The binder covers a surface of microtubule-associated proteins 1A/1B light chain 3C that centres on the exposed edge of a strand. Nonpolar patches lie on either side of that edge, bordered by helices and several lysines.

The target sequence is: MKLYEVKAEASRQQEVANIRSKFPNKIPVVVERYAKESTLPVLDKTKFLVPQELTMSQFVTILRNRMQLQSTMSFYLLVNNRSLVSLSRPLSEVYRECRDDDGFLYVTYASQEVFG

The starting design, a 93-residue minibinder, is: SEEKEEEAVKNGGGGFNDDDWVVLNPRTVKILFALIILKNKYFDSLPKKLKKKYEKQFKKLQNLLNDSETLKEARQAAKEYAKLRKAVKKEQQ

The two are predicted to dock like this:
């Protein structure tokens, strides 16, 4: 499920602990491409340190820009394998509800193209 | 301040190594948001002729928007946006 699980869980837990101690007001996020995705690019970096007040909508906008997506390209961000319910929520709220036991928030991106 | 925090992170301040991380800072991100929205609004729908004429400048702006992590870099992106917007606006009358 989580591609970042290749690292041992203890190592991931230690990485989060180190990051949280230095930057207590930022959220550690792993951004992964959906396994069956064939349209959206793979990001060159998958770990993001995000201000806790950033909304999911703003985070989506940053990711879309890093992928250089045209404004008409479909882009969905899934937390815990579900579509986001409200993009207005800050990452601090999503983190509290959905963080992994290792301390990272895991999000997956995918596209759906609609042909008329 | 965000500037001092940005400098410390870039220089490995406090033992943090950011080689594997994208670090997002609140004031920097605020500027980048505005620029991304403006770029999408005014440049994405341009005629192919203008997109090709300014292709290098659009690529430069896109790279700045992707790579900026500091307030100084975000302000540089704003300057590049403004130059390009002015040039394109003259072309369109």
């Amino acid at each position: 499920m989580k591609l970042y699980e290749v690292k041992a869980e203890a190592s991931r837990q230690q990485e989060v602990a180190n990051i949280r101690s230095k930057f207590p007001n930022k959220i550690p996020v792993v951004v992964e491409r959906y396994a069956k995705e064939s349209t959206l690019p793979v990001l060159d970096k998958t770990k993001f340190l995000v201000p806790q007040e950033l909304t999911m909508s703003q985070f989506v906008t940053i990711l879309r820009n890093r992928m250089q997506l045209q404004s008409t390209m479909s882009f969905y961000l899934l937390v815990n394998n579900r579509s986001l319910v409200s993009l207005s929520r800050p990452l601090s709220e999503v983190y509290r509800e959905c963080r992994d036991d290792d301390g990272f928030l895991y999000v997956t991106y995918a596209s759906q193209e609609v042909f008329g | 301040s965000e500037e001092k925090e940005e400098e410390a992170v870039k220089n490995g301040g406090g033992g943090f190594n950011d080689d594997d991380w994208v670090v997002l800072n609140p004031r920097t991100v605020k500027i980048l948001f505005a620029l991304i929205i403006l770029k999408n609004k005014y440049f994405d729908s341009l005629p192919k002729k203008l997109k090709k004429k300014y292709e290098k400048q659009f690529k430069k702006l896109q790279n700045l928007l992707n790579d900026s992590e500091t307030l100084k870099e975000a302000r540089q992106a704003a300057k590049e946006y403004a130059k390009l917007r002015k040039a394109v606006k003259k072309e369109q009358q």

Binder V22 and L24 pair through their backbones with target strand residues K47 and L49. On one side, binder F16 and W21 lie near target I19. On the other, the binder's second helix rests against the target helix that carries Q58, T61, I62 and N65.

Every effect reported here rests on how a structure prediction rates the interface, so structures and outcomes are computed, not measured. Each round makes one substitution in the parent, the best binder so far.

## Round 1: position 16

What does F to L at position 16 do? It scores about level with the parent, which is retained. In this binder loop, phenylalanine touches target I19 and F23, whereas leucine keeps only I19. Binder L24 also picks up target P51. A smaller nonpolar side chain appears adequate here.

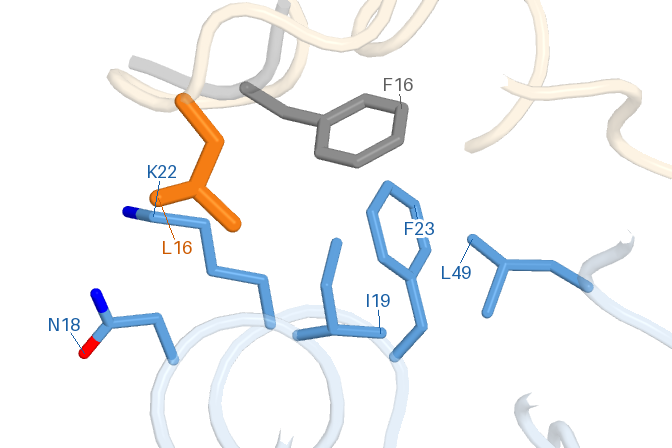
F to L at position 16, with the old side chain gray, the new one orange, and target residues including I19, F23 and L49 blue. Only one of the repeated predictions is pictured each time, with dashes for its possible hydrogen bonds; the text goes by what most predictions agree on, which may be fewer bonds.

## Round 2: position 21

How does the design take E in place of W at position 21? The prediction hardly changes, and the parent stays. Tryptophan reaches from a loop into a pocket of target E15, I19, P28, K47, F48, L49 and F104. Glutamate keeps only K47, forming a salt bridge.

Binder D18 also pairs with target K47, though near the like charge of target E15, and binder D20 makes a backbone hydrogen bond with target T46. These polar links may offset the lost packing.

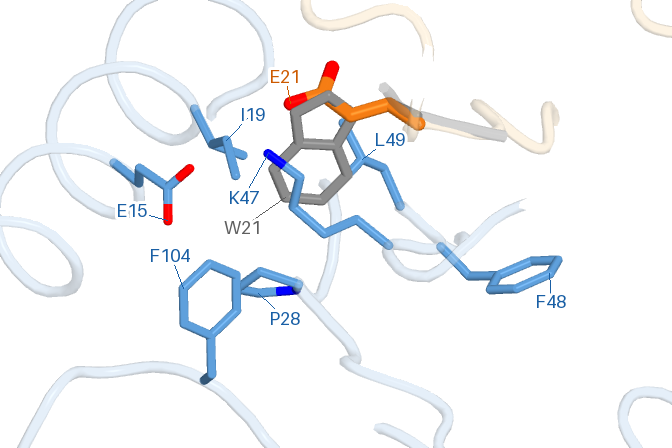
W to E at position 21, among target residues including I19, K47, L49 and F104.

## Round 3: position 29

Does V to T at position 29 make a difference? It comes out ahead in the prediction and is carried forward. Valine in the second helix contacts target I62, while threonine touches both I62 and L54. Threonine keeps the branched shape but swaps a methyl for a hydroxyl, which may suit the rim of a nonpolar patch, although no new hydrogen bond to the target appears.

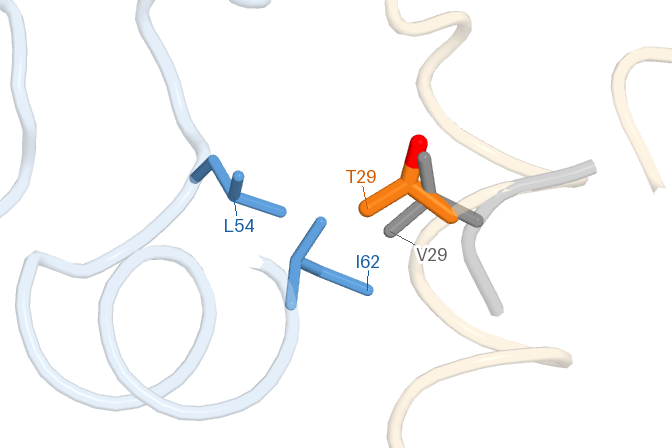
V to T at position 29, beside target L54 and I62.

## Round 4: position 23

What follows from V to Y at position 23? The modelled interaction gets much weaker, so valine stays. On the binder's strand, valine lies against target K26 and L49. Tyrosine keeps L49 but trades K26 for target F23. Meanwhile binder F16 loses F23, and binder G14 loses its backbone hydrogen bond to target K22. The large ring probably crowds the neighbouring binder loop.

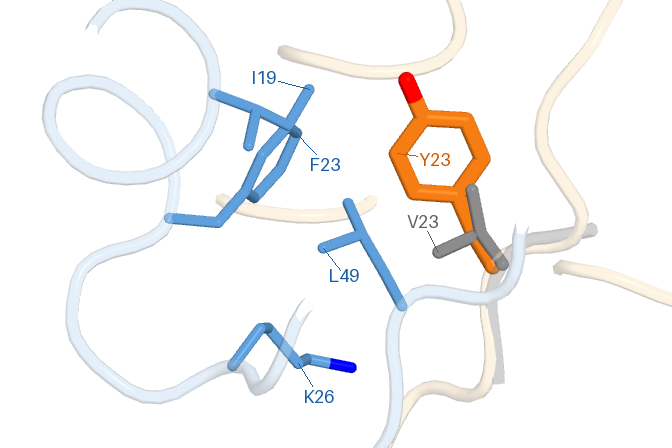
V to Y at position 23, with target I19, F23, K26 and L49.

## Round 5: position 26

How does P to K at position 26 fare? It scores far below the parent and is dropped. Proline begins the second helix, resting on target P51. Lysine holds that contact and adds a salt bridge to target E53, but hydrogen bonds from binder G14, N25 and N66 disappear. Despite new contacts at binder D20 and W21, the long charged side chain may unsettle the wider fit.

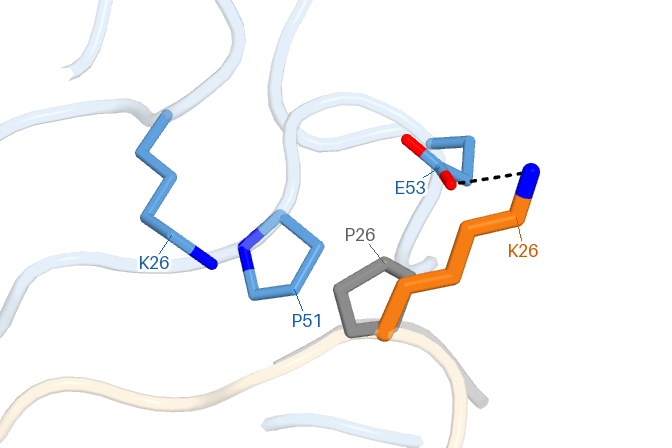
P to K at position 26, near target K26, P51 and E53.

## Round 6: position 63

Does N to E at position 63 shift the prediction? The result is essentially a tie, and asparagine remains. From the third helix, it makes a hydrogen bond to target Q68, which glutamate only grazes. That peripheral bond seems to contribute little, perhaps because water can satisfy the same groups.

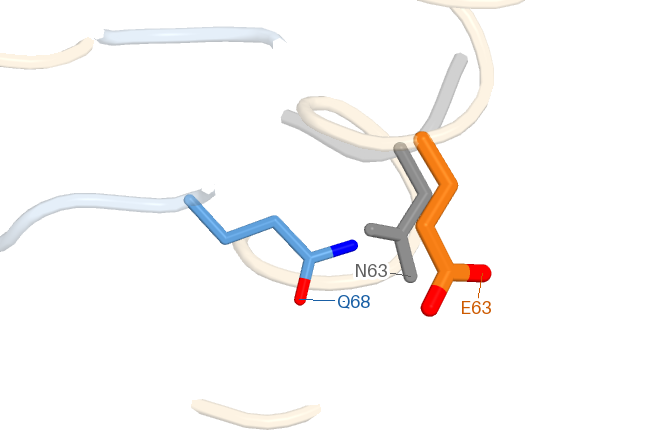
N to E at position 63, beside target Q68.

## Round 7: position 33

What is the effect of F to I at position 33? The substitution is computed to be favorable and joins T29 in the parent. Phenylalanine on the second helix meets target Q58 and T61, while isoleucine meets Q58 and I62. Exchanging a partly polar partner for a nonpolar one plausibly gives the branched side chain a snugger hydrophobic fit between the helices.

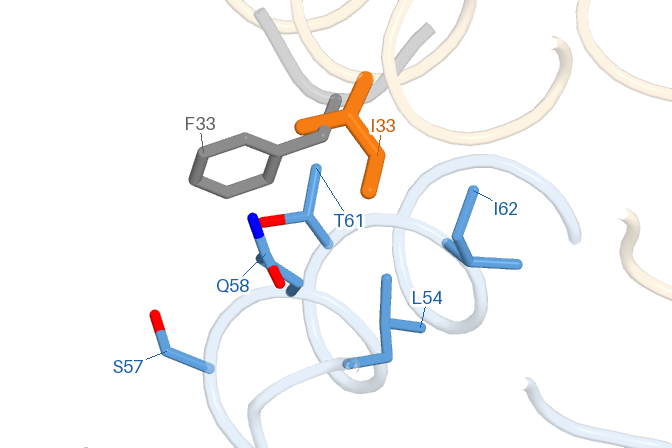
F to I at position 33, facing target Q58, T61 and I62.

## Round 8: position 26

Where does P to V at position 26 leave the design? It comes out about even in the prediction, and proline is kept. Valine preserves the contact with target P51 and also reaches E53, while binder K30 replaces T29 against target L54. The proline ring itself seems unnecessary when another compact, uncharged side chain takes its place.

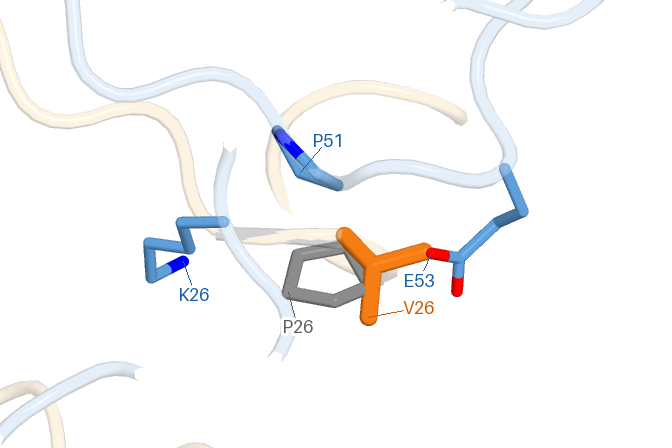
P to V at position 26, with target K26, P51 and E53.

## Round 9: position 33

What happens with I to H at position 33? The variant falls far behind in the prediction, so isoleucine stays. Histidine touches target Q58 and T61, as phenylalanine does, and gives up target I62, which binder L32 now contacts. Both rings thus miss the contact that isoleucine makes, and histidine's polarity may add a further cost in a sheltered spot.

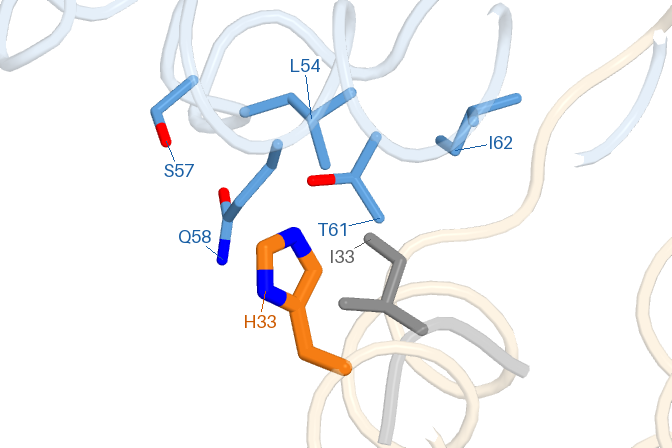
I to H at position 33, facing target Q58, T61 and I62.

## Round 10: position 8

Does A to L at position 8 change the picture? The modelled interaction is about as strong as before, and the parent is unchanged. Alanine in the first helix has no lasting contact with the target, whereas leucine reaches target F23. Binder F16 already lies against that ring, which may be why extra nonpolar contact adds little.

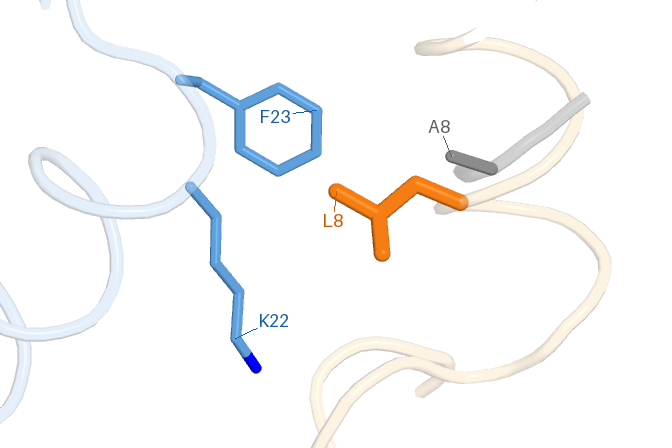
A to L at position 8, near target K22 and F23.

## Round 11: position 36

How does I to N at position 36 compare? It is computed to be strongly unfavorable and is set aside. Isoleucine on the second helix spans target T61 and N65. Asparagine keeps only T61, with binder L32 now touching N65. Although these target residues are polar, they seem to offer a packing surface that a nonpolar side chain covers better than an amide that needs hydrogen bond partners.

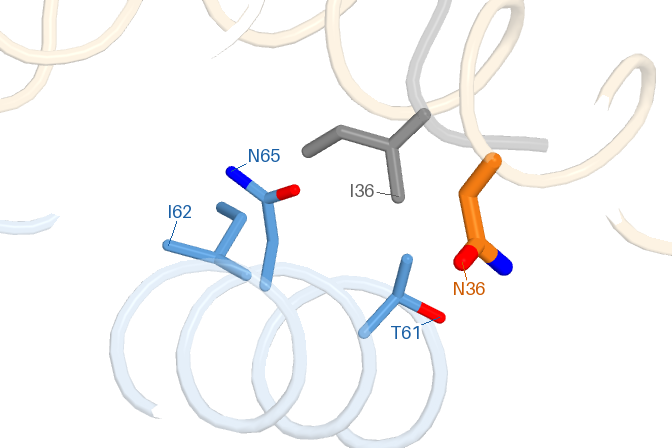
I to N at position 36, with target T61, I62 and N65.

## Round 12: position 21

What comes of W to V at position 21? It scores much like the parent, which keeps its tryptophan. Valine touches only target K47 and L49, giving up the rest of the pocket and a hydrogen bond to target E15. Binder D20 gains hydrogen bonds to target T46 and K47, so the loop may again be compensating.

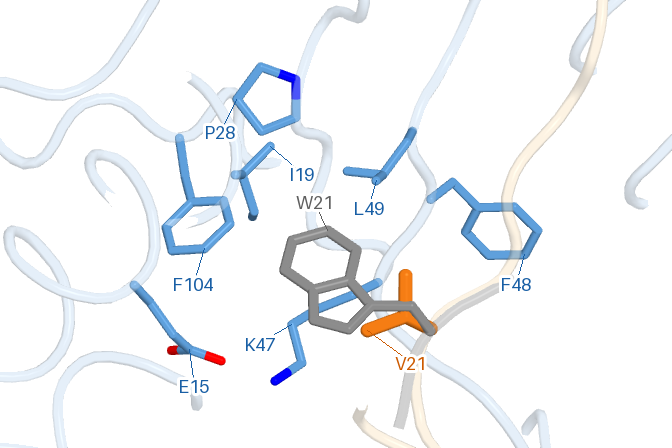
W to V at position 21, among target residues including E15, K47, L49 and F104.

## Round 13: position 65

Does L to Q at position 65 matter? The modelled interaction gets far weaker, and leucine is retained. This third-helix leucine only brushes target N65, and glutamine makes no consistent target contact, so the contacts do not explain the loss. One possibility is that leucine helps hold the binder's own helices in position.

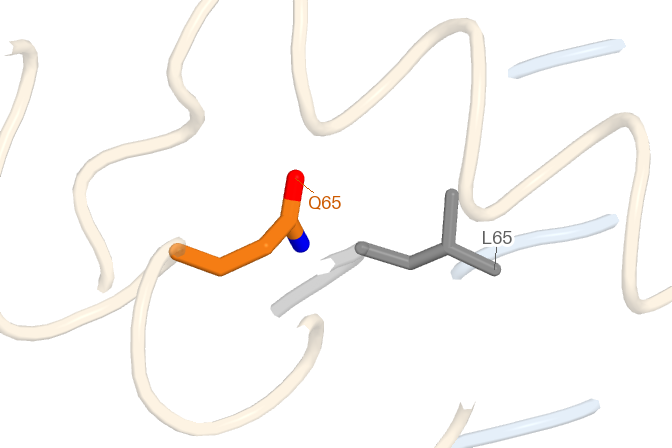
L to Q at position 65, with the old binder laid onto the new pose and no target residue near enough to draw.

## Round 14: position 87

What does A to E at position 87 bring? It is computed to be roughly neutral and is not adopted. Neither side chain engages the target from this site in the fourth helix. Elsewhere, binder K59 and Q62 gain contacts with target Q68 and N65 respectively, without evident benefit.

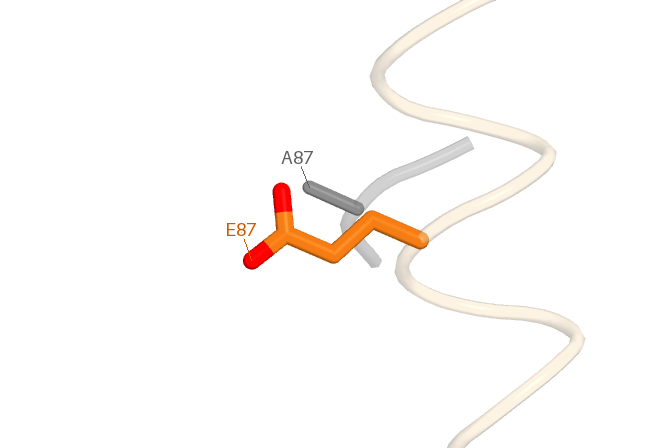
A to E at position 87, with no target residue near enough to draw.

## Round 15: position 5

How does the prediction respond to E to D at position 5? It barely moves, and the parent stands. Glutamate in the first helix skims target F23 and K26, while the shorter aspartate keeps the charge but loses that touch. Such glancing contacts probably carry little weight.

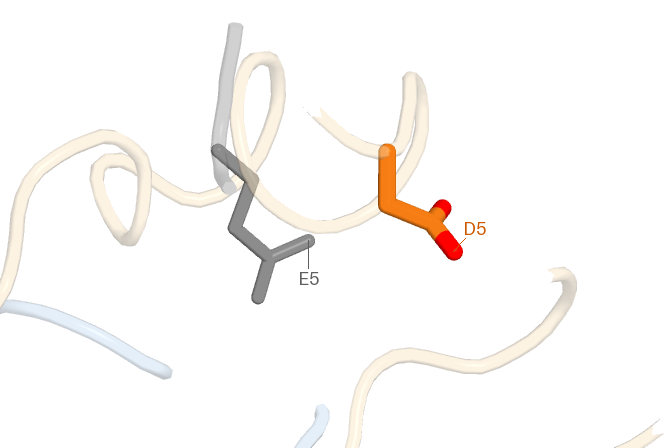
E to D at position 5, with the old binder laid onto the new pose and no target residue within drawing range.

## Round 16: position 21

Where does W to S at position 21 land? It comes out about level with the parent and is not carried forward. Of tryptophan's partners, serine retains only target K47. Binder F16 now reaches target K47 and F48, and binder D18 forms a salt bridge with K47. As with glutamate and valine, the loop appears to adjust around the missing ring.

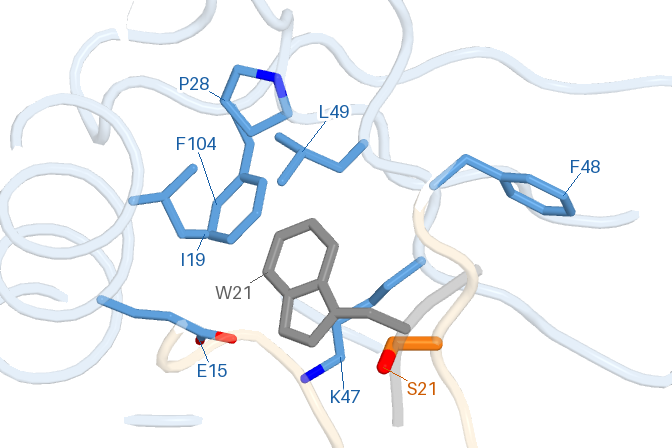
W to S at position 21, among target residues including I19, K47, F48 and F104.

## Round 17: position 26

What about P to E at position 26? It scores far below the parent, so proline remains. Glutamate still touches target P51 but puts its negative charge near target E53. Repulsion may contribute, yet lysine also fares badly while valine is tolerated. The likelier common cause is that a long, charged side chain fits poorly here.

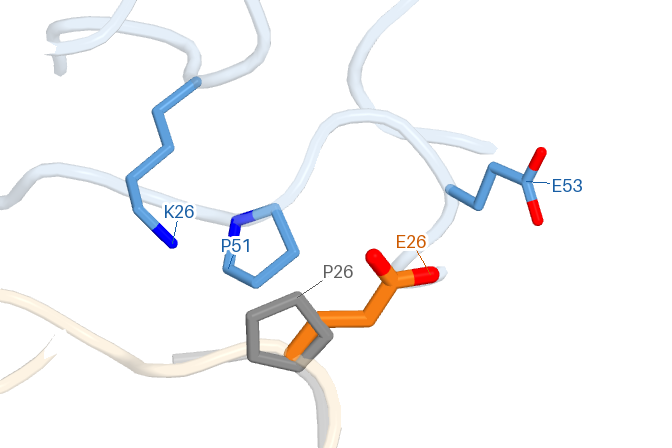
P to E at position 26, near target K26, P51 and E53.

## Round 18: position 25

Does N to L at position 25 alter the outcome? The modelled interaction stays about the same, and asparagine is kept. Sitting between the strand and second helix, it makes a hydrogen bond to target K26, while leucine only skirts target K26 and P51. That bond also vanishes in rounds 5, 9 and 11, but this result suggests that its loss alone does not explain those declines.

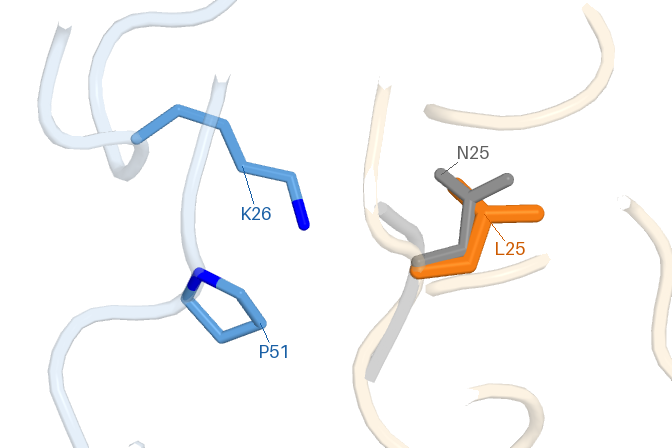
N to L at position 25, beside target K26 and P51.

## What this target wants from a binder

The best design combines V to T at position 29 with F to I at position 33, and it scores far above the start, with a confidently predicted interface.

Its sequence is: SEEKEEEAVKNGGGGFNDDDWVVLNPRTTKILIALIILKNKYFDSLPKKLKKKYEKQFKKLQNLLNDSETLKEARQAAKEYAKLRKAVKKEQQ

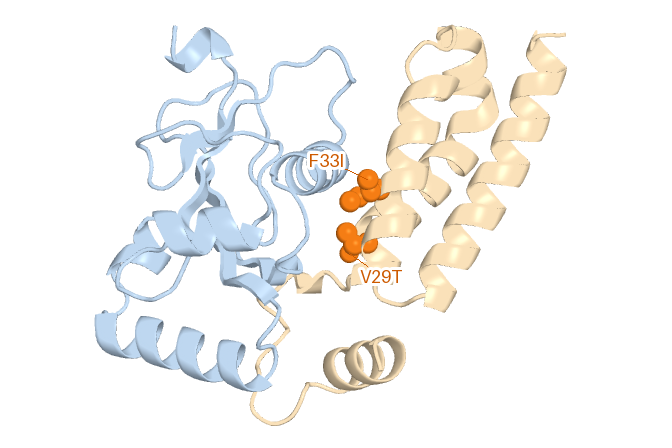
The whole final complex, with the target pale blue, the binder pale orange, and side chains that differ from the start as orange spheres.

The predictions favor compact side chains along the binder's strand and second helix. Binder V22 and L24 supply the backbone pairing, though neither is varied here. Between them, valine is much preferred to bulky tyrosine. Position 26 accepts proline or valine against target P51, position 29 favors threonine over valine, and positions 33 and 36 favor isoleucine against the target helix. Why threonine helps is uncertain, since its contact with target L54 disappears in several neutral variants.

The models disfavor lysine or glutamate at position 26, and the polar replacements tried at 33, 36 and 65, even though binder L65 hardly meets the target. They tolerate the changes tried at 5, 8, 16, 25, 63 and 87, and even the loss of the extensively packed W21. The predicted preference is for a closely fitting strand and helix, with position 23 kept small, position 26 uncharged, and positions 33, 36 and 65 nonpolar.